The starting design is a 67-residue helical minibinder, modelled against an iron-sulfur cluster assembly accessory protein from Cytophagales. Its first and fourth helices and two loops settle around a short target helix and the loop after it, and also reach the target's N-terminal segment.

Target sequence: MFDNLRPVSLSDRAAEEVRKIMETKNIPADYGLRVGIKGGGCGGVALLIGFDKQKDTDLAYTVAGIPVYVDKKHTMYIIGKEVDFYDGEDARGFTFVDLPAEASAQEGLPAEAEPKDVPSTTSQA

Starting design: DEELEELVEFLIDNGYLYAMSAEARREIRRIARSGGSGKREQIRRLIYKYAPAGMPSYRRFIDRLLN

Predicted complex (target, then binder):
């Protein structure tokens, strides 16, 4: 019953990255992960993520030991989403995915994690 | 039943019916308190009437709670 009451979840990868950021950026202990929205015009609703203190209007809960805050006016737009973390050659950052039934379509993993040897910005690369 | 009234208050309190007008939320409360049959379906129809288009995760969530 209460599992259904959490509007957003975190993948294991995203939770690891959130914890790392909270440590390395010295995020205060009374802060948590804020998940929200922006937009709603012709371009639709964009999901946002950041760190903030709990507010009186928040739905608050814990995921993987991380405090998560969602403004109650945003819960209906966020329910059933998962925060994931993409770390590829072309981009790096948090993403939002729906929790679909067809997880088997993502079965084939690349052989290696990612080649991050040398940035292309240096001549000795 | 009592469970439906509690569910409706939970949905309102946690913002899951934010797209509805205050009058529509009052109507859902009235239906939940009524002694009729088919209350869950009536409430689901009202919620769907006000829900923005293209929200499949939200609609699945509502369906699961009201079944």
């Amino acid at each position: 019953m209460f599992d259904n009451l959490r509007p957003v979840s975190l993948s294991d990868r995203a939770a690891e990255e959130v914890r790392k950021i909270m440590e390395t950026k010295n995020i205060p202990a009374d802060y948590g992960l804020r998940v929200g929205i922006k937009g709603g015009g012709c371009g639709g609703v964009a999901l946002l993520i950041g760190f903030d203190k709990q507010k009186d209007t928040d739905l608050a809960y814990t995921v993987a030991g991380i405090p998560v805050y969602v403004d109650k006016k945003h819960t209906m737009y966020i329910i059933g989403k998962e925060v994931d973390f993409y770390d590829g050659e072309d981009a790096r950052g948090f993403t939002f995915v729906d929790l679909p039934a067809e997880a088997s379509a993502q079965e084939g993993l690349p052989a290696e994690a990612e080649p991050k040897d040398v940035p292309s910005t240096t001549s000795q690369a | 039943d009592e469970e439906l009234e509690e569910l409706v208050e939970f949905l309102i309190d946690n913002g899951y019916l934010y797209a509805m007008s205050a009058e529509a939320r009052r109507e859902i409360r009235r239906i939940a308190r009524s002694g009729g049959s088919g209350k869950r379906e009536q409430i689901r129809r009202l919620i769907y009437k006000y829900a923005p288009a293209g929200m499949p995760s939200y609609r699945r969530f509502i369906d699961r709670l009201l079944n």

Every structure and binding outcome here is a prediction, with no affinity measurement behind it. Each trial modifies the best design so far, called the parent sequence. Target residues are always identified as such, and all others belong to the binder.

At the start, Tyr16, Ala19, Met55, Tyr58 and Phe61 cover a largely hydrophobic patch around target Met76, Tyr77 and Ile79. Residues 13 to 15 make backbone hydrogen bonds to target Lys72 and Thr75.

Problem: Phe61, in the fourth helix, rests against target Ile79. What does Phe61Arg do?

Solution: Computed binding goes down sharply, and the binder has no reliable placement. A charged side chain probably suits this hydrophobic spot poorly.

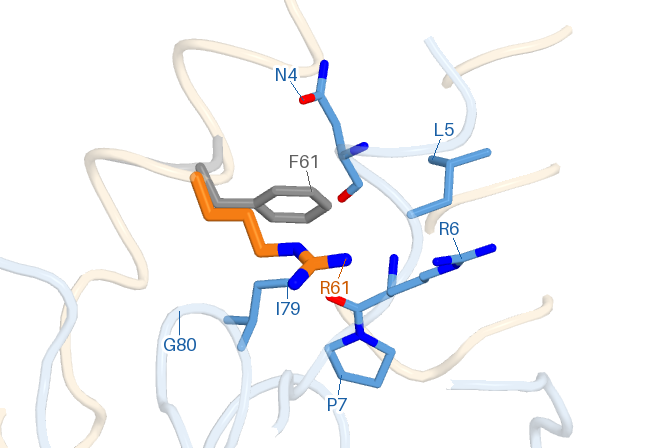
Phe61Arg is overlaid on the parent pose near target Leu5 and Ile79, with the old side chain gray, the new one orange and target residues blue. These views use one predicted model apiece and draw its polar contacts as dashes; the discussion ignores those that don't recur across predictions.

Problem: Loop residue Met55 touches target Met76 and Tyr77, while Arg60 grazes target Leu99. How does Met55Val + Arg60Leu fare?

Solution: Computed binding is about level, and the parent sequence stays. Val55 keeps only target Tyr77, and Leu60 has no lasting contact. Gains elsewhere may compensate: Asn14 meets target Leu59, Pro52 meets target Met76, and Ser57 hydrogen-bonds to the backbone of target Ile79.

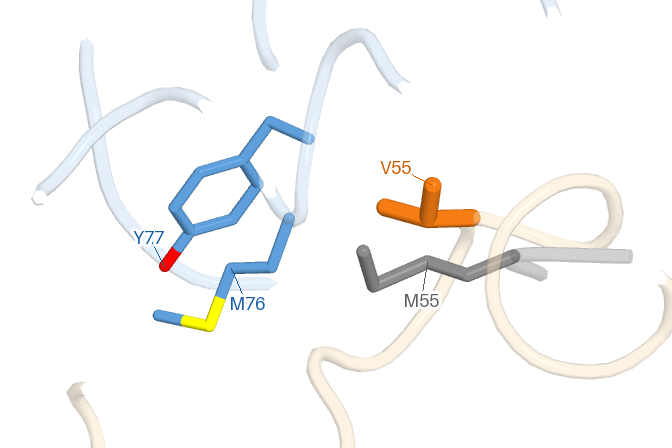
Met55Val is shown beside target Met76 and Tyr77.

Problem: Asn14 ends the first helix with a backbone hydrogen bond to target Thr75, while Arg64 has no regular partner on the target. What follows from Asn14Phe + Arg64Glu?

Solution: The pair is predicted to destabilize the complex greatly, and no dependable pose emerges. The ring may be too bulky, though the charge reversal could also contribute.

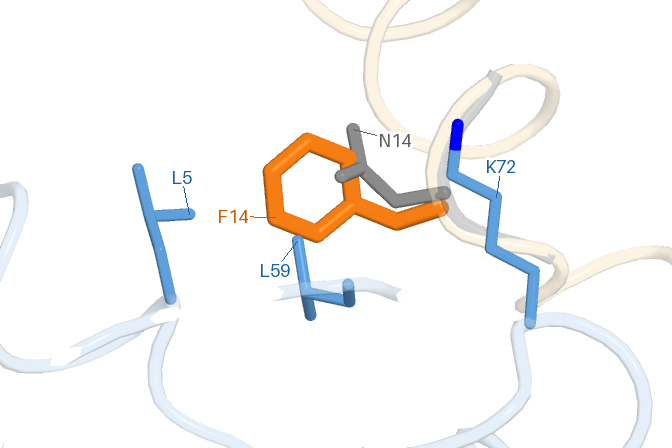
Asn14Phe is overlaid on the parent pose near target Leu5, Leu59 and Lys72.

Problem: Tyr18 lies against target Lys73, and Tyr58 against target Met76 and Ile79. What happens with Tyr18Trp + Tyr58Trp?

Solution: This is expected to reduce affinity, and the pose becomes uncertain. Either larger ring might fit poorly.

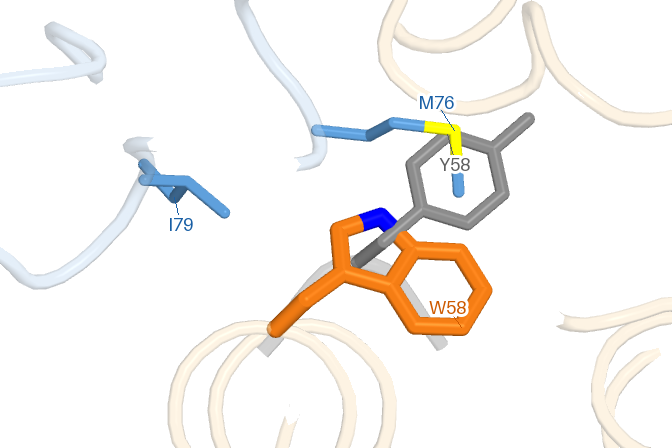
Tyr58Trp appears with target Met76 and Ile79.

Problem: Pro52, in a loop, only brushes target Met76 and Tyr77. What does Pro52Leu change?

Solution: Computed binding goes down, with no clear docking position. Proline restricts the backbone, so it may shape the loop that presents Met55.

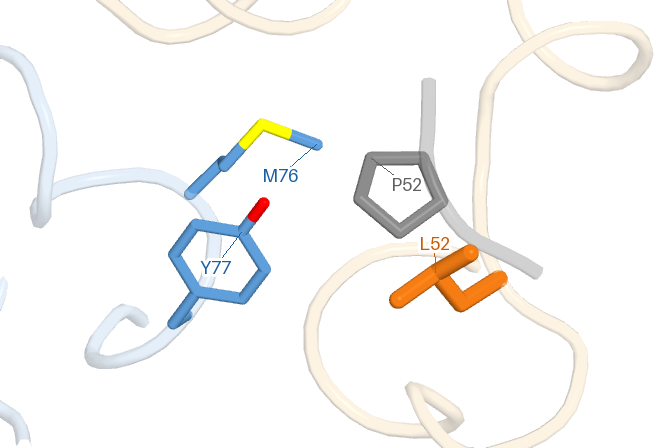
Pro52Leu is shown near target Met76 and Tyr77.

Problem: Asp1 makes no lasting target contact, and Ser57, in the fourth helix, sits against target Gly80. How does Asp1Gly + Ser57Thr fare?

Solution: Computed binding goes up substantially, and this becomes the parent sequence. Thr57 touches target Gly80 and Asp98 and hydrogen-bonds to the backbone of target Ile79, while Arg60 bonds to the backbone of target Leu99. Threonine's extra methyl may help seat the helix, but a contribution from Gly1 cannot be excluded.

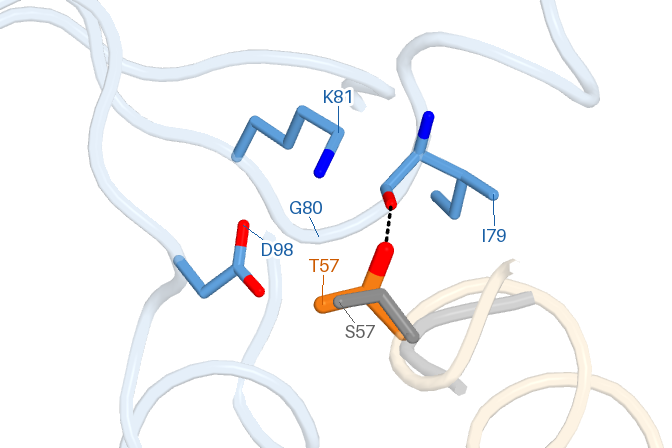
Ser57Thr is shown near target Ile79, Gly80 and Asp98, with the old binder overlaid on the new pose.

Problem: Arg60 now contacts target Leu99 and Ala101, and Tyr18 still leans on target Lys73. What comes of Tyr18Phe + Arg60Asp?

Solution: The combination is expected to hurt binding. Phe18 preserves its contact, but Asp60 has no stable partner. The likelier cause is that short, acidic aspartate cannot replace arginine's hydrogen bond, although the missing tyrosine hydroxyl may matter too.

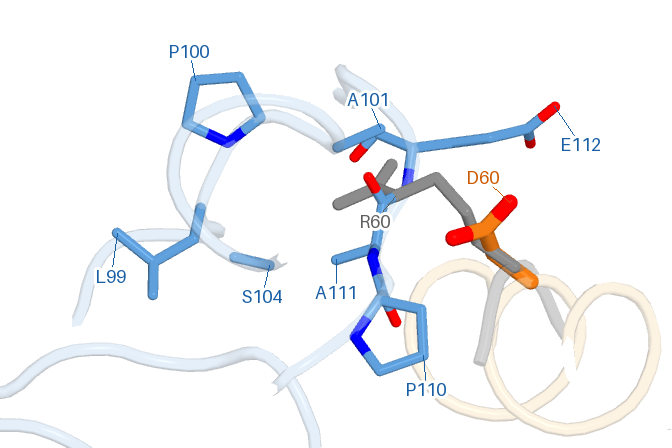
Arg60Asp appears with target Leu99, Pro100 and Ala101.

Problem: Asn14 holds target Thr75 through a backbone hydrogen bond. What does Asn14Val do?

Solution: It is predicted to stabilize the complex and is carried forward. Val14 keeps that bond and packs against target Leu59, suggesting that a compact hydrophobic group suits this site. The pose also shifts: Glu6 reaches target Phe2, Phe10 reaches target Arg6, and Asp13 forms a salt bridge with target Lys72. Thr57 gives up its hydrogen bond and its packing.

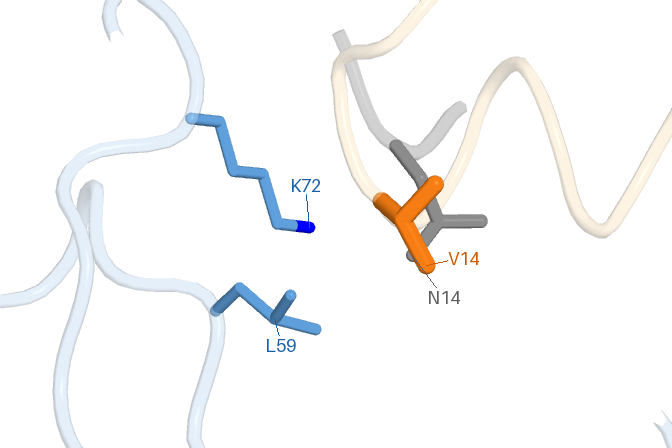
Asn14Val is shown beside target Leu59 and Lys72.

Problem: Pro56 starts the fourth helix without consistently touching the target. What is the effect of Pro56Arg?

Solution: Computed binding falls steeply, and the binder cannot be placed with confidence. Direct contacts do not explain this, but proline may set the turn into the helix.

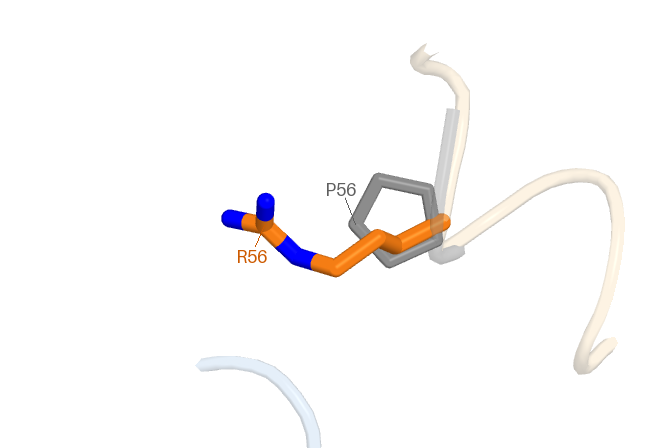
Pro56Arg is overlaid on the parent pose, with no target residue close enough to draw.

Problem: Glu2, at the start of the first helix, lacks a lasting target contact, and Thr57 now just grazes target Ile79. What about Glu2Pro + Thr57Ser?

Solution: The pair is expected to enhance affinity and joins the parent sequence. Pro2 stays off the interface, and Ser57 only skims target Ile79 and Gly80, so contacts offer little explanation. Proline may suit the helix start, and threonine may have become dispensable once the pose shifted.

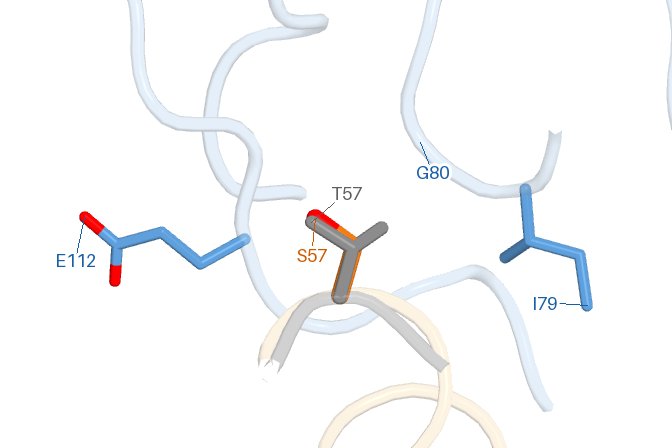
Thr57Ser is shown near target Ile79 and Gly80, with the old binder overlaid on the new pose.

Problem: Arg60 no longer holds the target, while Phe61 spans target Leu5 and Ile79. How does Arg60Ile + Phe61Tyr fare?

Solution: Computed binding goes down markedly. Ile60 finds no partner, and Tyr61 keeps the packing and adds a hydrogen bond to the backbone of target Asn4. However, Phe10 loses target Arg6, while Pro52 gains target Tyr77. Accommodating the hydroxyl may disturb the fit, though Ile60 could share the blame.

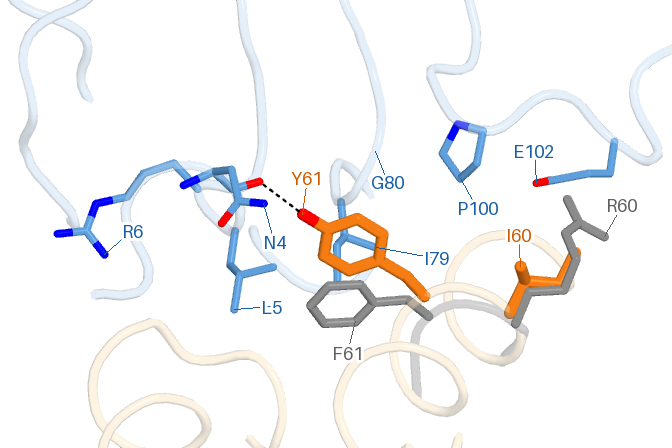
Arg60Ile + Phe61Tyr appears with target Asn4, Leu5, Ile79 and Pro100.

Problem: Ser57 lightly touches target Ile79 and Gly80, and Arg60 remains unengaged. What does Ser57Trp + Arg60Asn do?

Solution: It is expected to reduce affinity greatly, leaving no trustworthy pose. Tryptophan may be too large so near the target backbone, although its effect is not isolated.

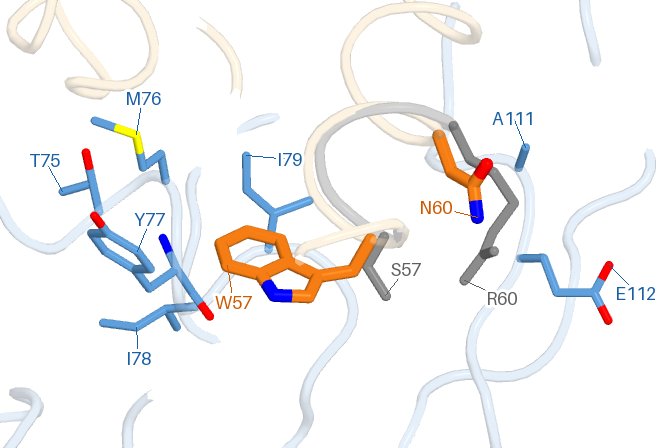
Ser57Trp + Arg60Asn is overlaid on the parent pose near target Met76, Tyr77 and Ile79.

Problem: Phe10 nestles among target Phe2, Leu5 and Arg6, and Asp13 pairs with target Lys72. What follows from Phe10Leu + Asp13Lys?

Solution: A large drop in computed binding. Leu10 retains only target Leu5, Lys13 keeps the backbone hydrogen bond but loses the salt bridge, and Glu6 leaves target Phe2. Reduced packing and neighbouring positive charges plausibly both cost something, despite new contacts from Tyr16 and Pro52.

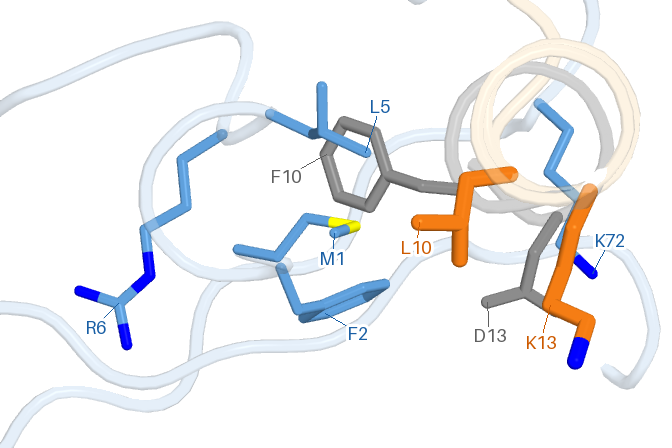
Phe10Leu + Asp13Lys is shown with target Phe2, Leu5, Arg6 and Lys72.

Problem: Loop residue Gly15 makes a backbone hydrogen bond to target Thr75, and Ser57 skims target Ile79 and Gly80. What happens with Gly15Asn + Ser57Tyr?

Solution: These substitutions are predicted to destabilize the complex severely, and its arrangement is unresolved. The turn may need glycine's backbone freedom, the ring may crowd position 57, or both.

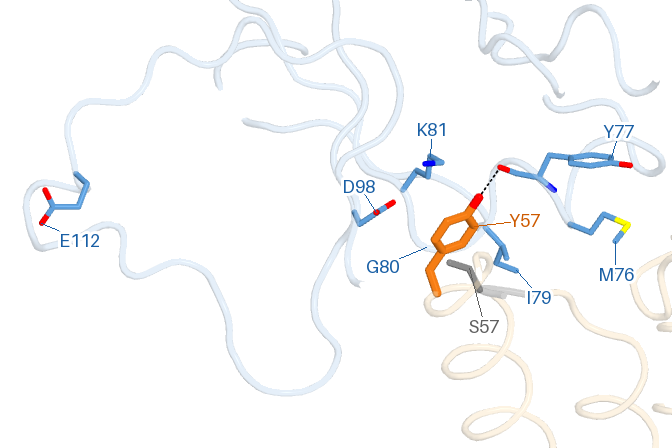
Ser57Tyr appears near target Ile79, Gly80 and Asp98.

Problem: Tyr58, in the fourth helix, covers target Met76 and Ile79. What does Tyr58Asp change?

Solution: Computed binding goes far down, with no convincing pose. Aspartate probably leaves these hydrophobic side chains uncovered while putting a charge beside them.

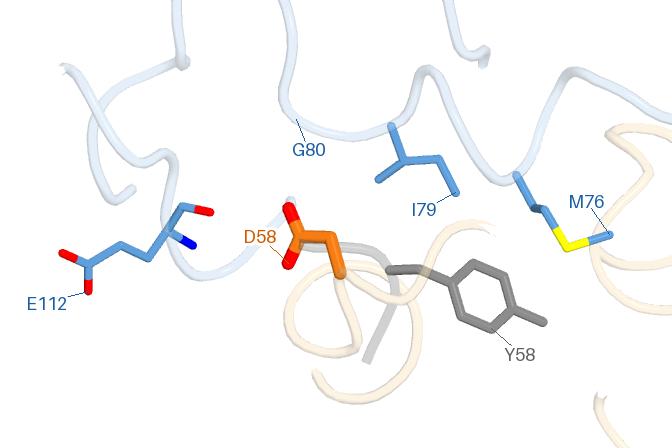
Tyr58Asp is overlaid on the parent pose beside target Met76 and Ile79.

Problem: Glu6 touches target Phe2, and Tyr18 touches target Lys73. How does Glu6Phe + Tyr18Trp fare?

Solution: It is expected to hurt binding considerably. Both new rings keep those partners and Pro52 gains target Tyr77, but Phe10 loses target Arg6. Added bulk at either site may nudge the first helix out of place.

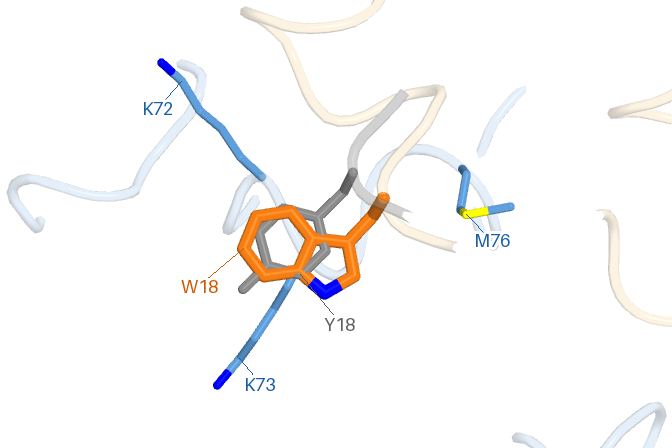
Tyr18Trp is shown with target Lys72, Lys73 and Met76.

Problem: Met55 lies across target Met76 and Tyr77. What is the effect of Met55Ala?

Solution: Computed binding goes down. Ala55 reaches only target Tyr77, which Pro52 now also touches. Valine lost target Met76 too, without a net penalty in an earlier paired trial, so overall hydrophobic bulk may matter more than that one contact.

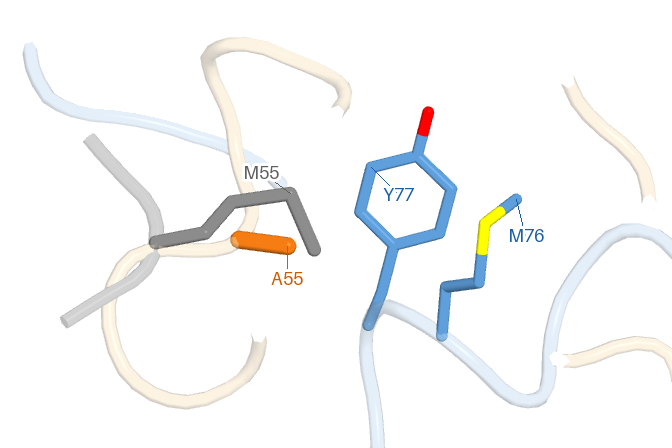
Met55Ala appears beside target Met76 and Tyr77.

Problem: Leu7, in the first helix, meets target Phe2. What does Leu7Met do?

Solution: It is expected to reduce affinity. Met7 has the same partner, so the contacts give no clear reason, though a more flexible side chain may cost more to hold still.

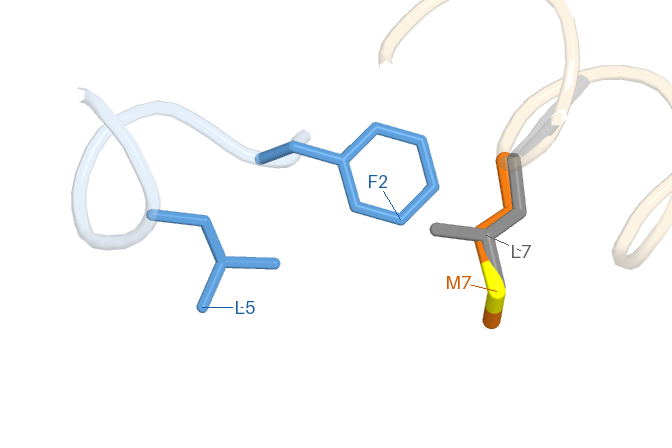
Leu7Met is shown near target Phe2 and Leu5.

Problem: Phe10 contacts target Phe2, Leu5 and Arg6. What comes of Phe10Ile?

Solution: This is predicted to destabilize the complex strongly. Ile10 keeps target Phe2 and Leu5 but misses target Arg6. Tyr16 picks up target Leu5 and Met76, while Pro52 loses the latter. As the leucine variant also suggests, the site seems to need the reach of an aromatic ring.

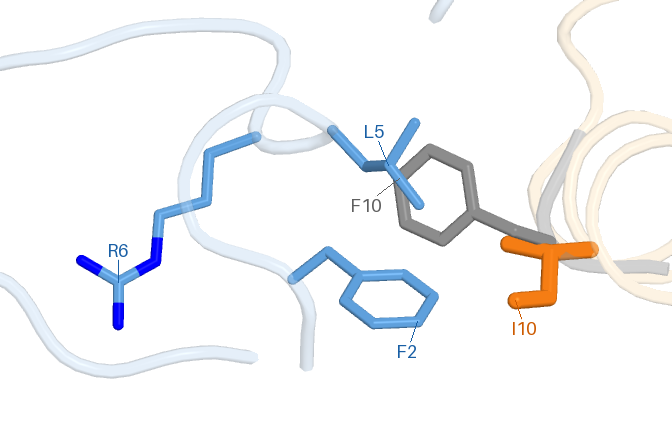
Phe10Ile appears with target Phe2, Leu5 and Arg6.

The best design overall carries Asp1Gly + Glu2Pro + Asn14Val, with position 57 back to serine. Its computed binding is far above that of the start, and its interface is confidently predicted.

Final design: GPELEELVEFLIDVGYLYAMSAEARREIRRIARSGGSGKREQIRRLIYKYAPAGMPSYRRFIDRLLN

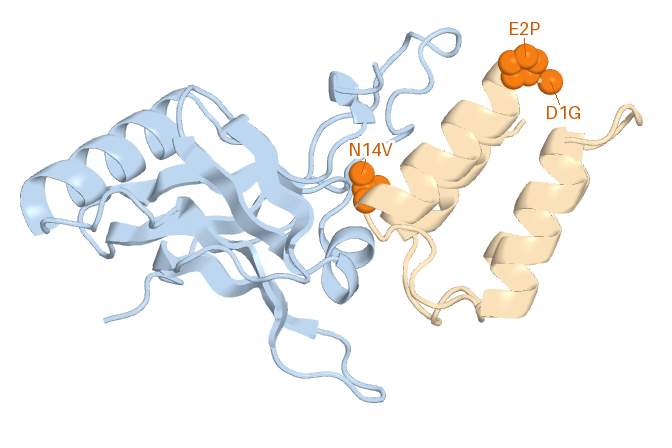
The final complex shows the target in pale blue and the binder in pale orange, with side chains that differ from the start as orange spheres.

For this target, the predictions favor hydrophobic cover over two adjoining patches. At the target's N-terminus, Leu7 meets target Phe2, an aromatic Phe10 spans target Phe2, Leu5 and Arg6, and Leu65 adds to the cover on target Leu5. Around target Met76, Tyr77 and Ile79, they favor a sizeable nonpolar residue at 55 and tyrosine at 58, supported by Ala19 and Pro52. The rings of Tyr16 and Phe61 link the two patches.

At the rim, the favored design places compact Val14 against target Leu59, acidic Asp13 beside target Lys72, and the backbone of residues 14 and 15 on target Thr75. The predictions also favor keeping Pro52 and Pro56, and avoiding charge at 58 or 61 and smaller aliphatic side chains at 10. Less certainly, because those substitutions came in pairs, they argue against large rings at 14 or 57 and tryptophan at 18.